Biochemist: Which surface of the target does the binder cover? The target is the hydrogenase maturation factor HypA from Gammaproteobacteria, and the binder is a 68-residue miniprotein.

Target sequence: MHEWSLAERVRCIVLEEASGNALSSIRKVTLEVGALSCVEPGVLQFAIEKNLEDSIAADADIRIRTRMGKLKCYHCGKVFEAEDMYQACAYCNQYGFTIIDGKDMLVTGIEGV

Starting binder sequence: QSPEFEPYRPQLEKLLKSVKKMTPQQWKNHLQFLKENMPDEPDFVDWLEREVRKFLKKHRPGFKFLDQ

Here is the predicted structure of the unmutated complex.
């Protein structure tokens, strides 16, 4: 699973923002993860904590929120909000989709001194 | 049998809830969707497929898989 690669990206974002704002420590990092990224929040949190343990964010509180995705059904053509990659089309109950939105991870907040 | 994937069992359980109601064509379509959208995770998709096959053989023995 790719949670470790995501954690490396989080590290880069967090430390670049800290440097740009002259922060000497990070106490909180907030993330938003798309529901269609297939990320397990607990696995991602552990990976982020391990990746940051040698940095000014070593003791940061890591908060992860999941955001709804959007799927377009191949069968009926409708777009609907989706909580995971495993549900049926909300309109026609068929399977087979294009992912419109919800695969991304975003660092939405960094707090420190 | 795949301990590296046990933390992802909640995702498997969501998939199995849908699989209970799928036709063979729906499962074929859904598996294709998963493979296309998880190209960097072939072992995870293989694990999901294996678990679905075990589930269907046990709980829906009349289910006829569509190869390819």
């Amino acid at each position: 699973m790719h949670e470790w690669s995501l954690a490396e990206r989080v590290r880069c974002i967090v430390l670049e923002e800290a440097s740009g704002n002259a922060l000497s420590s990070i106490r909180k990092v907030t993330l938003e993860v798309g529901a269609l990224s297939c990320v397990e929040p607990g696995v991602l949190q552990f990976a982020i904590e391990k990746n940051l343990e040698d940095s000014i964010a070593a003791d940061a509180d890591i908060r992860i929120r999941t955001r709804m995705g959007k799927l377009k059904c191949y069968h009926c053509g409708k777009v609907f909000e989706a909580e995971d990659m495993y549900q049926a089309c909300a309109y026609c109950n068929q399977y087979g989709f294009t992912i419109i939105d919800g695969k991304d991870m975003l660092v939405t907040g960094i707090e420190g001194v | 049998q795949s301990p590296e994937f046990e933390p992802y069992r909640p995702q498997l359980e969501k998939l199995l809830k849908s699989v209970k109601k799928m036709t063979p064509q729906q499962w074929k379509n859904h598996l294709q969707f998963l493979k296309e959208n998880m190209p960097d995770e072939p072992d995870f998709v293989d694990w999901l497929e294996r678990e679905v096959r075990k589930f269907l053989k046990k709980h829906r023995p009349g289910f006829k898989f569509l190869d390819q």

Structural biologist: Mostly loops. One patch of HypA holds Met1, Glu3, Cys38 and Glu40; another holds Met85, Tyr86 and Tyr95, with strand residues Phe97 and Ile99. The binder covers them mainly with its first two helices and adjoining loops. All structures and changes in binding here are predicted, and none is measured.

Biochemist: What happens with p.Gln26Asp, p.Glu41Asp and p.Leu48Gln together?

Structural biologist: They give a better predicted binder, which becomes the working design. In helix 2, Asp26 still rests against target Tyr95 but loses glutamine's hydrogen bond to the target's Asn93 backbone. The shorter Asp41, in a loop, loses a bond to the target's His2 backbone and only grazes Met1. In helix 3, Gln48 hydrogen-bonds to target Tyr86, which leucine hardly reached. Binder Asn29 also engages target Tyr95, while binder Ser18 stops packing there. The new bonds may help, but no single replacement can take the credit.

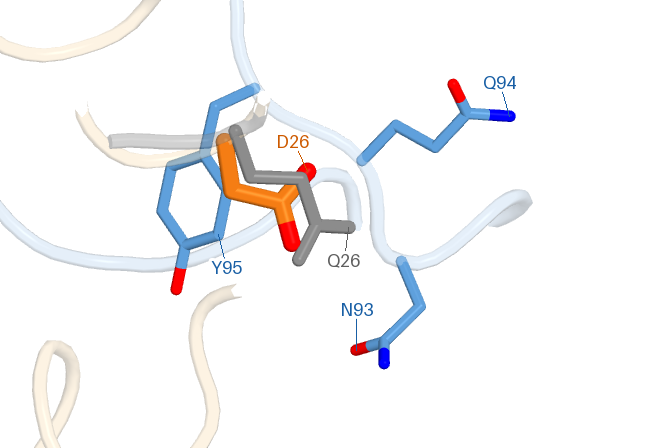
The p.Gln26Asp replacement near target Asn93, Gln94 and Tyr95, with the old side chain gray, the new one orange and target residues blue. Only one of the repeated predictions is pictured each time, with dashes for its possible hydrogen bonds; the text goes by what most predictions agree on, which may be fewer bonds.

Biochemist: How does p.Gln11Arg fare, in helix 1?

Structural biologist: It is a predicted loss. Gln11 hydrogen-bonds to the target's Glu40, Tyr86 and Cys38 backbone. Arginine trades those bonds for a salt bridge with Glu40 and a bond to the Val39 backbone, while binder Lys14 and Leu34 lose packing on target Asp84 and Tyr86, respectively. Pairing the charges apparently does not pay for the rearrangement.

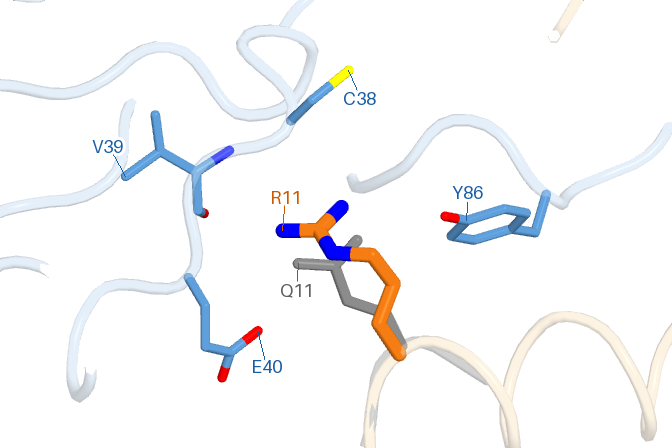
The p.Gln11Arg replacement beside target Cys38, Val39, Glu40 and Tyr86.

Biochemist: And p.Leu15Glu, p.Leu34Ile and p.Phe44Trp?

Structural biologist: Predicted binding is about the same, so the working design stays. Glu15 in helix 1 still lies against target Tyr86, Ile34 in helix 2 keeps target Met85 and Tyr86, and Trp44 in helix 3 only brushes Tyr86, as phenylalanine did. Binder Gln11 and His30 lose bonds to the target backbone without evident cost.

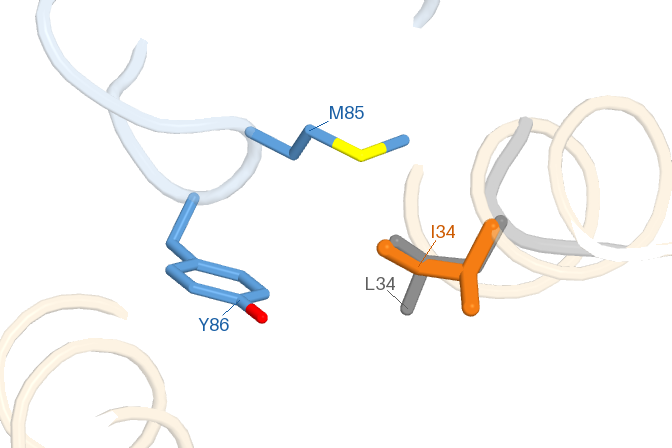
The p.Leu34Ile replacement next to target Met85 and Tyr86.

Biochemist: What about p.Pro7Lys, p.Tyr8Ile and p.Phe44Leu?

Structural biologist: That makes a much poorer predicted binder. In the opening loop, Tyr8 hydrogen-bonds to target Glu3 and packs against Glu3, Glu40 and Val43; isoleucine holds none of them. Lys7 stays peripheral, Leu44 has no steady contact, and binder Gln11 loses its bonds to target Cys38 and Glu40. Losing tyrosine's ring and hydroxyl is a plausible cause, though it is not isolated.

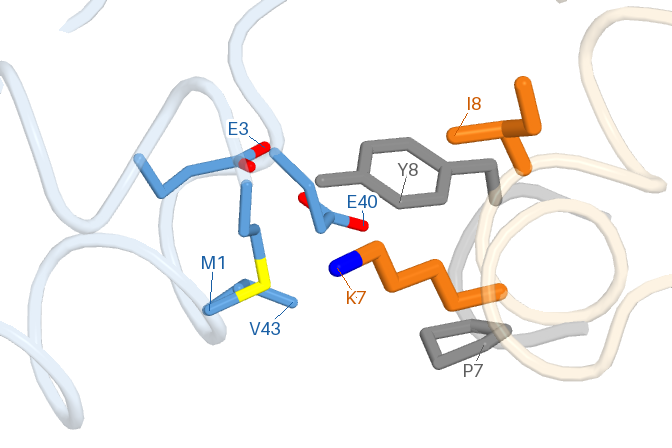
The p.Tyr8Ile and p.Pro7Lys replacements near target Met1, Glu3, Glu40 and Val43.

Biochemist: Next come p.Phe5Tyr, p.Asp26Trp and p.Leu34Ala.

Structural biologist: The predicted loss is large, and the binder cannot be placed reliably. Phe5 had no steady target contact. Tryptophan might crowd target Tyr95, and alanine removes most of the side chain that met target Met85 and Tyr86, but both explanations are guesses.

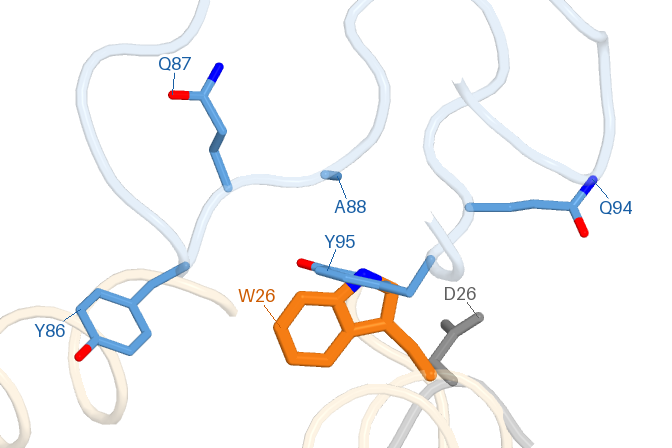
The p.Asp26Trp replacement, laid onto the earlier design's pose, near target Tyr86, Gln87, Ala88, Gln94 and Tyr95.

Biochemist: What do p.Gln11His, p.Pro39Ala and p.Asp41Phe do?

Structural biologist: They yield a poorer predicted binder. His11 keeps the hydrogen bonds to target Glu40 and Tyr86 but drops the one to the Cys38 backbone. Phe41 settles against target His2, whereas aspartate grazed Met1. Position 39 makes no steady contact either way, though removing proline could loosen the binder's loop.

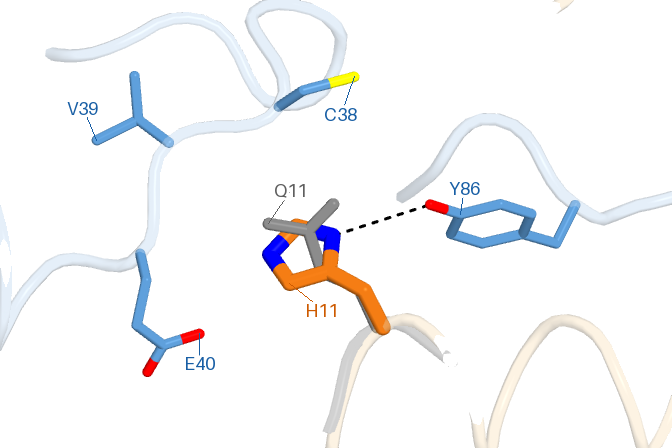
The p.Gln11His replacement with target Cys38, Val39, Glu40 and Tyr86.

Biochemist: And p.Ser18Phe, p.Met22Phe and p.Phe33Trp?

Structural biologist: A large predicted loss follows, with no dependable arrangement of the complex. Ser18 in helix 1 bonded to the target's Tyr86 backbone, and loop residue Met22 touched target Tyr95. Phe33 in helix 2 lay against the target's hydrophobic Leu71, Met85, Phe97 and Ile99. Enlarging all three may overfill the interface.

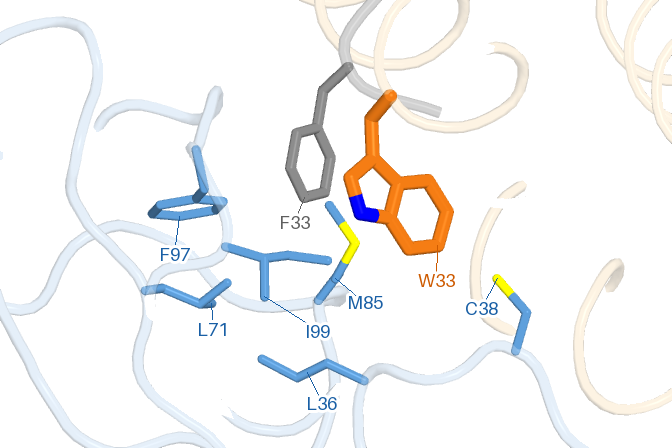
The p.Phe33Trp replacement among target Leu36, Cys38, Leu71, Met85, Phe97 and Ile99.

Biochemist: What does p.His30Leu do on its own, in helix 2?

Structural biologist: It brings a predicted gain and is carried into the working design. Histidine bonded to the target's Met85 backbone and packed against Tyr86 and Tyr95. Leucine gives up the bond but keeps both tyrosines. Binder Ser18 now packs against target Tyr86 and hydrogen-bonds to Tyr95, although binder Gln11 loses its packing on Tyr86. I infer that a nonpolar side chain suits these rings, being easier to bury than histidine.

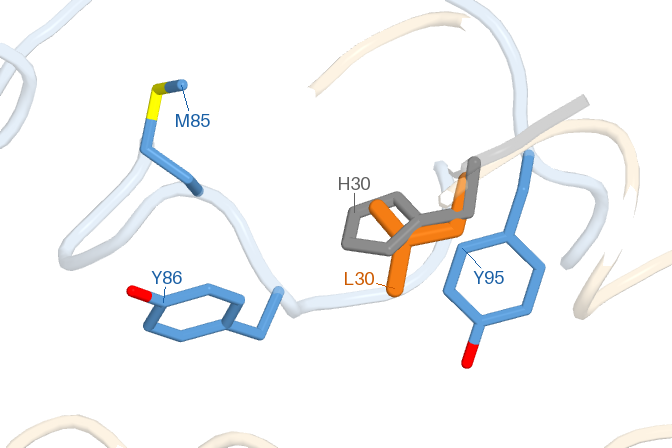
The p.His30Leu replacement beside target Met85, Tyr86 and Tyr95.

Biochemist: One turn along that helix, what about p.Leu34Lys?

Structural biologist: This is a poorer predicted binder. Leucine touches target Met85 and Tyr86, while lysine keeps only Tyr86. A charge probably sits badly beside methionine, which fits hydrophobic isoleucine being tolerated here earlier.

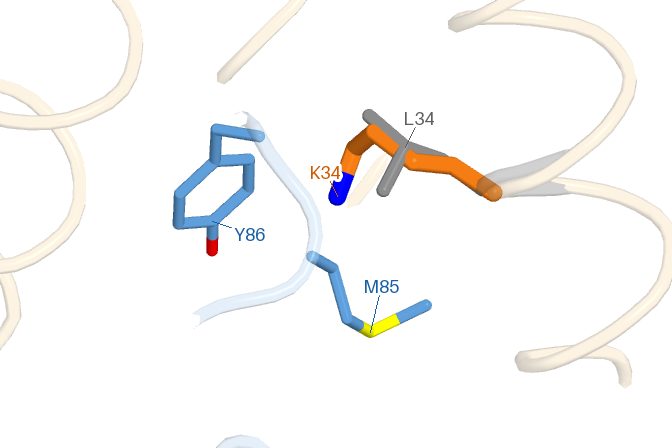
The p.Leu34Lys replacement near target Met85 and Tyr86.

Biochemist: How does p.Asp41Phe behave alone?

Structural biologist: It causes a large predicted loss and leaves the binder's placement uncertain. In the current working design, Asp41 packs against target Met1 and hydrogen-bonds to its backbone, a bond phenylalanine's side chain cannot make. That may contribute, but the contacts do not explain why the earlier round containing Phe41 suffered less.

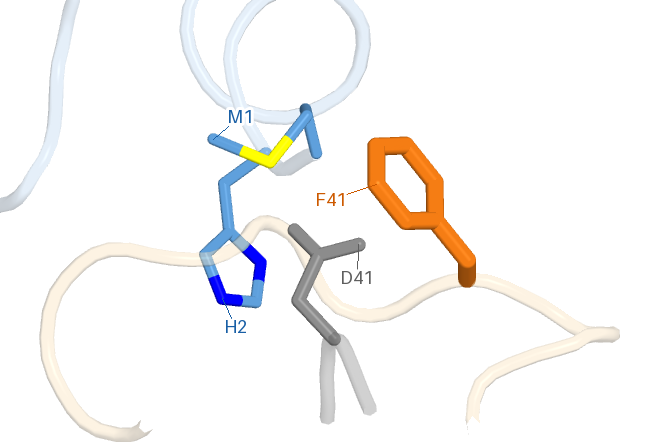
The p.Asp41Phe replacement, laid onto the earlier design's pose, by target Met1 and His2.

Biochemist: And p.Gln32Asp?

Structural biologist: Predicted binding hardly moves, and Gln32 stays. Neither side chain at this helix 2 position has a steady target contact, which probably explains the indifference.

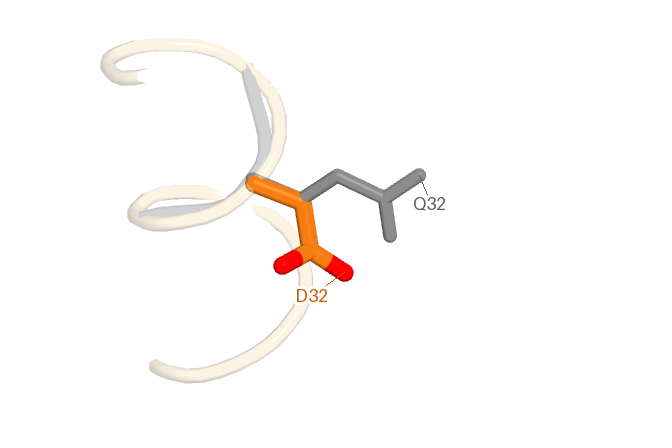
The p.Gln32Asp replacement, with no target residue close enough to be drawn.

Biochemist: What comes of p.Gln11Val, p.Leu15Tyr and p.Met38Trp?

Structural biologist: A far poorer predicted binder, without a trustworthy model of the complex. Valine cannot make Gln11's bonds to target Glu40 and Tyr86. Tyrosine adds bulk where Leu15 met target Tyr86, as does tryptophan where the binder's loop residue Met38 met target Cys38 and Met85. Their effects cannot be separated.

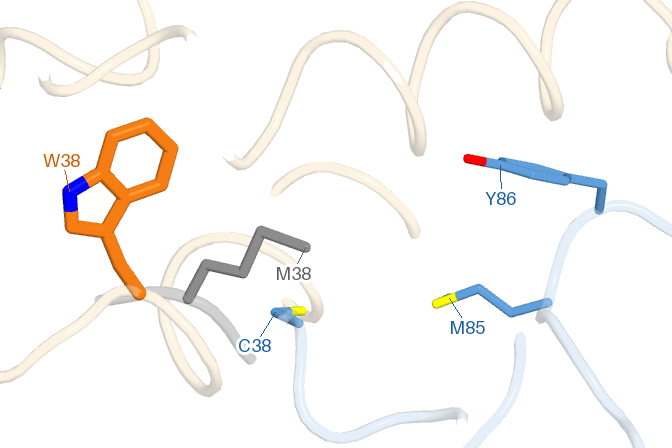
The p.Met38Trp replacement beside target Cys38, Met85 and Tyr86.

Biochemist: How about p.Leu15Ile?

Structural biologist: The predicted loss is large. Isoleucine still touches target Tyr86, but binder Gln11 loses its bond to target Glu40, and binder Ser18 its bond to target Tyr95. Branching next to the backbone may shift helix 1. Glutamate, which lacks that branch, was tolerated in an earlier combination, so shape seems more important here than hydrophobicity.

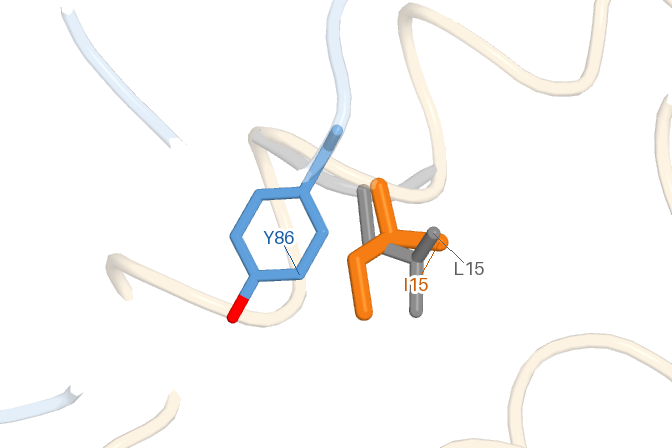
The p.Leu15Ile replacement against target Tyr86.

Biochemist: Then p.Asp26Asn, p.Leu30Val and p.Asp41Phe?

Structural biologist: Together they make a much poorer predicted binder that finds no convincing placement. Asp26 touched target Tyr95, Leu30 both Tyr86 and Tyr95, and Asp41 Met1. Valine might fall short of the rings, but Phe41 alone does similar damage, so this round says little about the other two replacements.

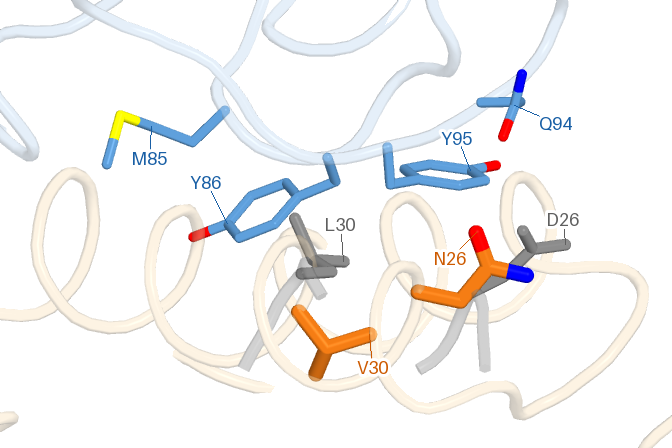
The p.Leu30Val and p.Asp26Asn replacements, laid onto the earlier design's pose, near target Met85, Tyr86, Gln94 and Tyr95.

Biochemist: What of p.Ser18Ala, p.Asp41His and p.Glu49Asp?

Structural biologist: There is no clear predicted change, and none is kept. Ala18 still packs against target Tyr86 but lacks serine's bonds to Tyr86 and Tyr95. His41 lies against target Met1 and His2 without aspartate's backbone bond, while binder Tyr8 gains a bond to Met1, perhaps compensating. Position 49, in helix 3, has no steady contact. Neither a ring at 41 nor losing that bond necessarily costs predicted binding, so polarity may be what phenylalanine lacks.

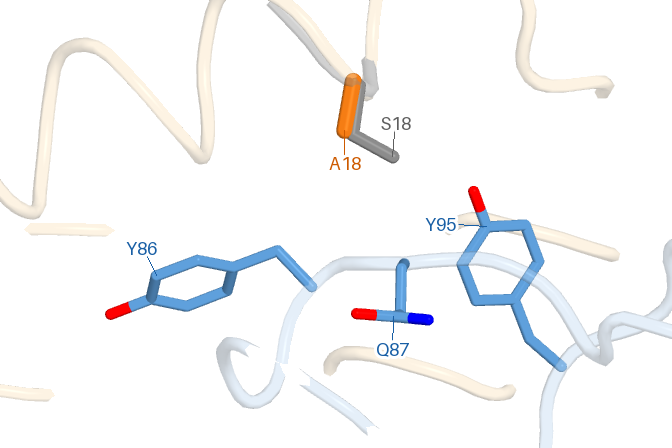
The p.Ser18Ala replacement near target Tyr86, Gln87 and Tyr95.

Biochemist: And p.Gln11Met?

Structural biologist: It comes out level in predicted binding, so Gln11 remains. Methionine exchanges the hydrogen bonds to target Glu40 and Tyr86 for packing against both and Cys38. A flexible, neutral chain of similar size seems to be enough.

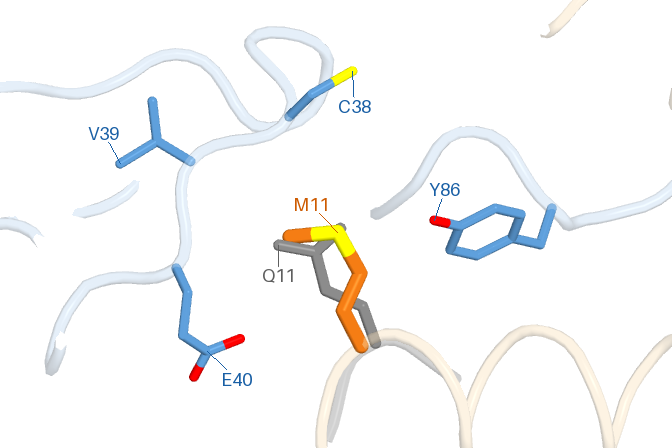
The p.Gln11Met replacement among target Cys38, Val39, Glu40 and Tyr86.

Biochemist: Which design is best overall?

Structural biologist: The one carrying p.Gln26Asp, p.His30Leu, p.Glu41Asp and p.Leu48Gln. It is a far better predicted binder than the start, with a confidently modelled interface.

Final binder sequence: QSPEFEPYRPQLEKLLKSVKKMTPQDWKNLLQFLKENMPDDPDFVDWQEREVRKFLKKHRPGFKFLDQ

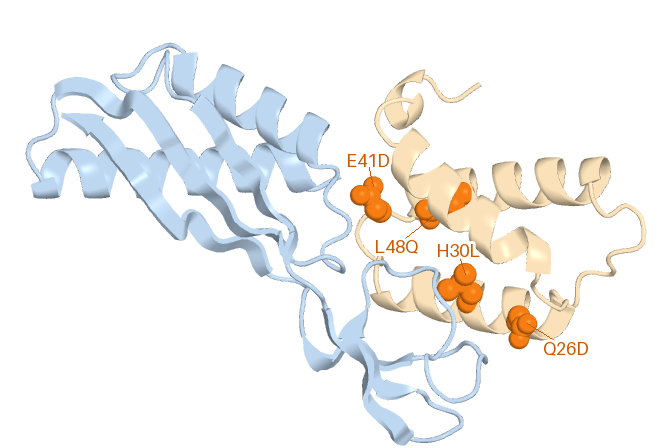
The whole final complex, with the target pale blue, the binder pale orange and side chains that differ from the start as orange spheres.

Biochemist: So what does this target want from a binder?

Structural biologist: The predictions favor close packing around the target's Met85, Tyr86 and Tyr95. On the binder, that means leucine at 30, a hydrophobic residue at 34, and leucine over isoleucine at 15. Phe33 covers the target's hydrophobic strand residues, Tyr8 covers the patch around target Glu3, and a small side chain seems to suit 18, though these three were only changed in combinations.

Around that core, the predictions favor glutamine or methionine at binder position 11, facing target Glu40, and a polar residue at 41, by target Met1. Asp26 and Gln48, which meet the target's tyrosines, are favored only as part of a group with Asp41. They disfavor arginine at 11, isoleucine at 15, lysine at 34, phenylalanine at 41, and enlarging several interface side chains at once.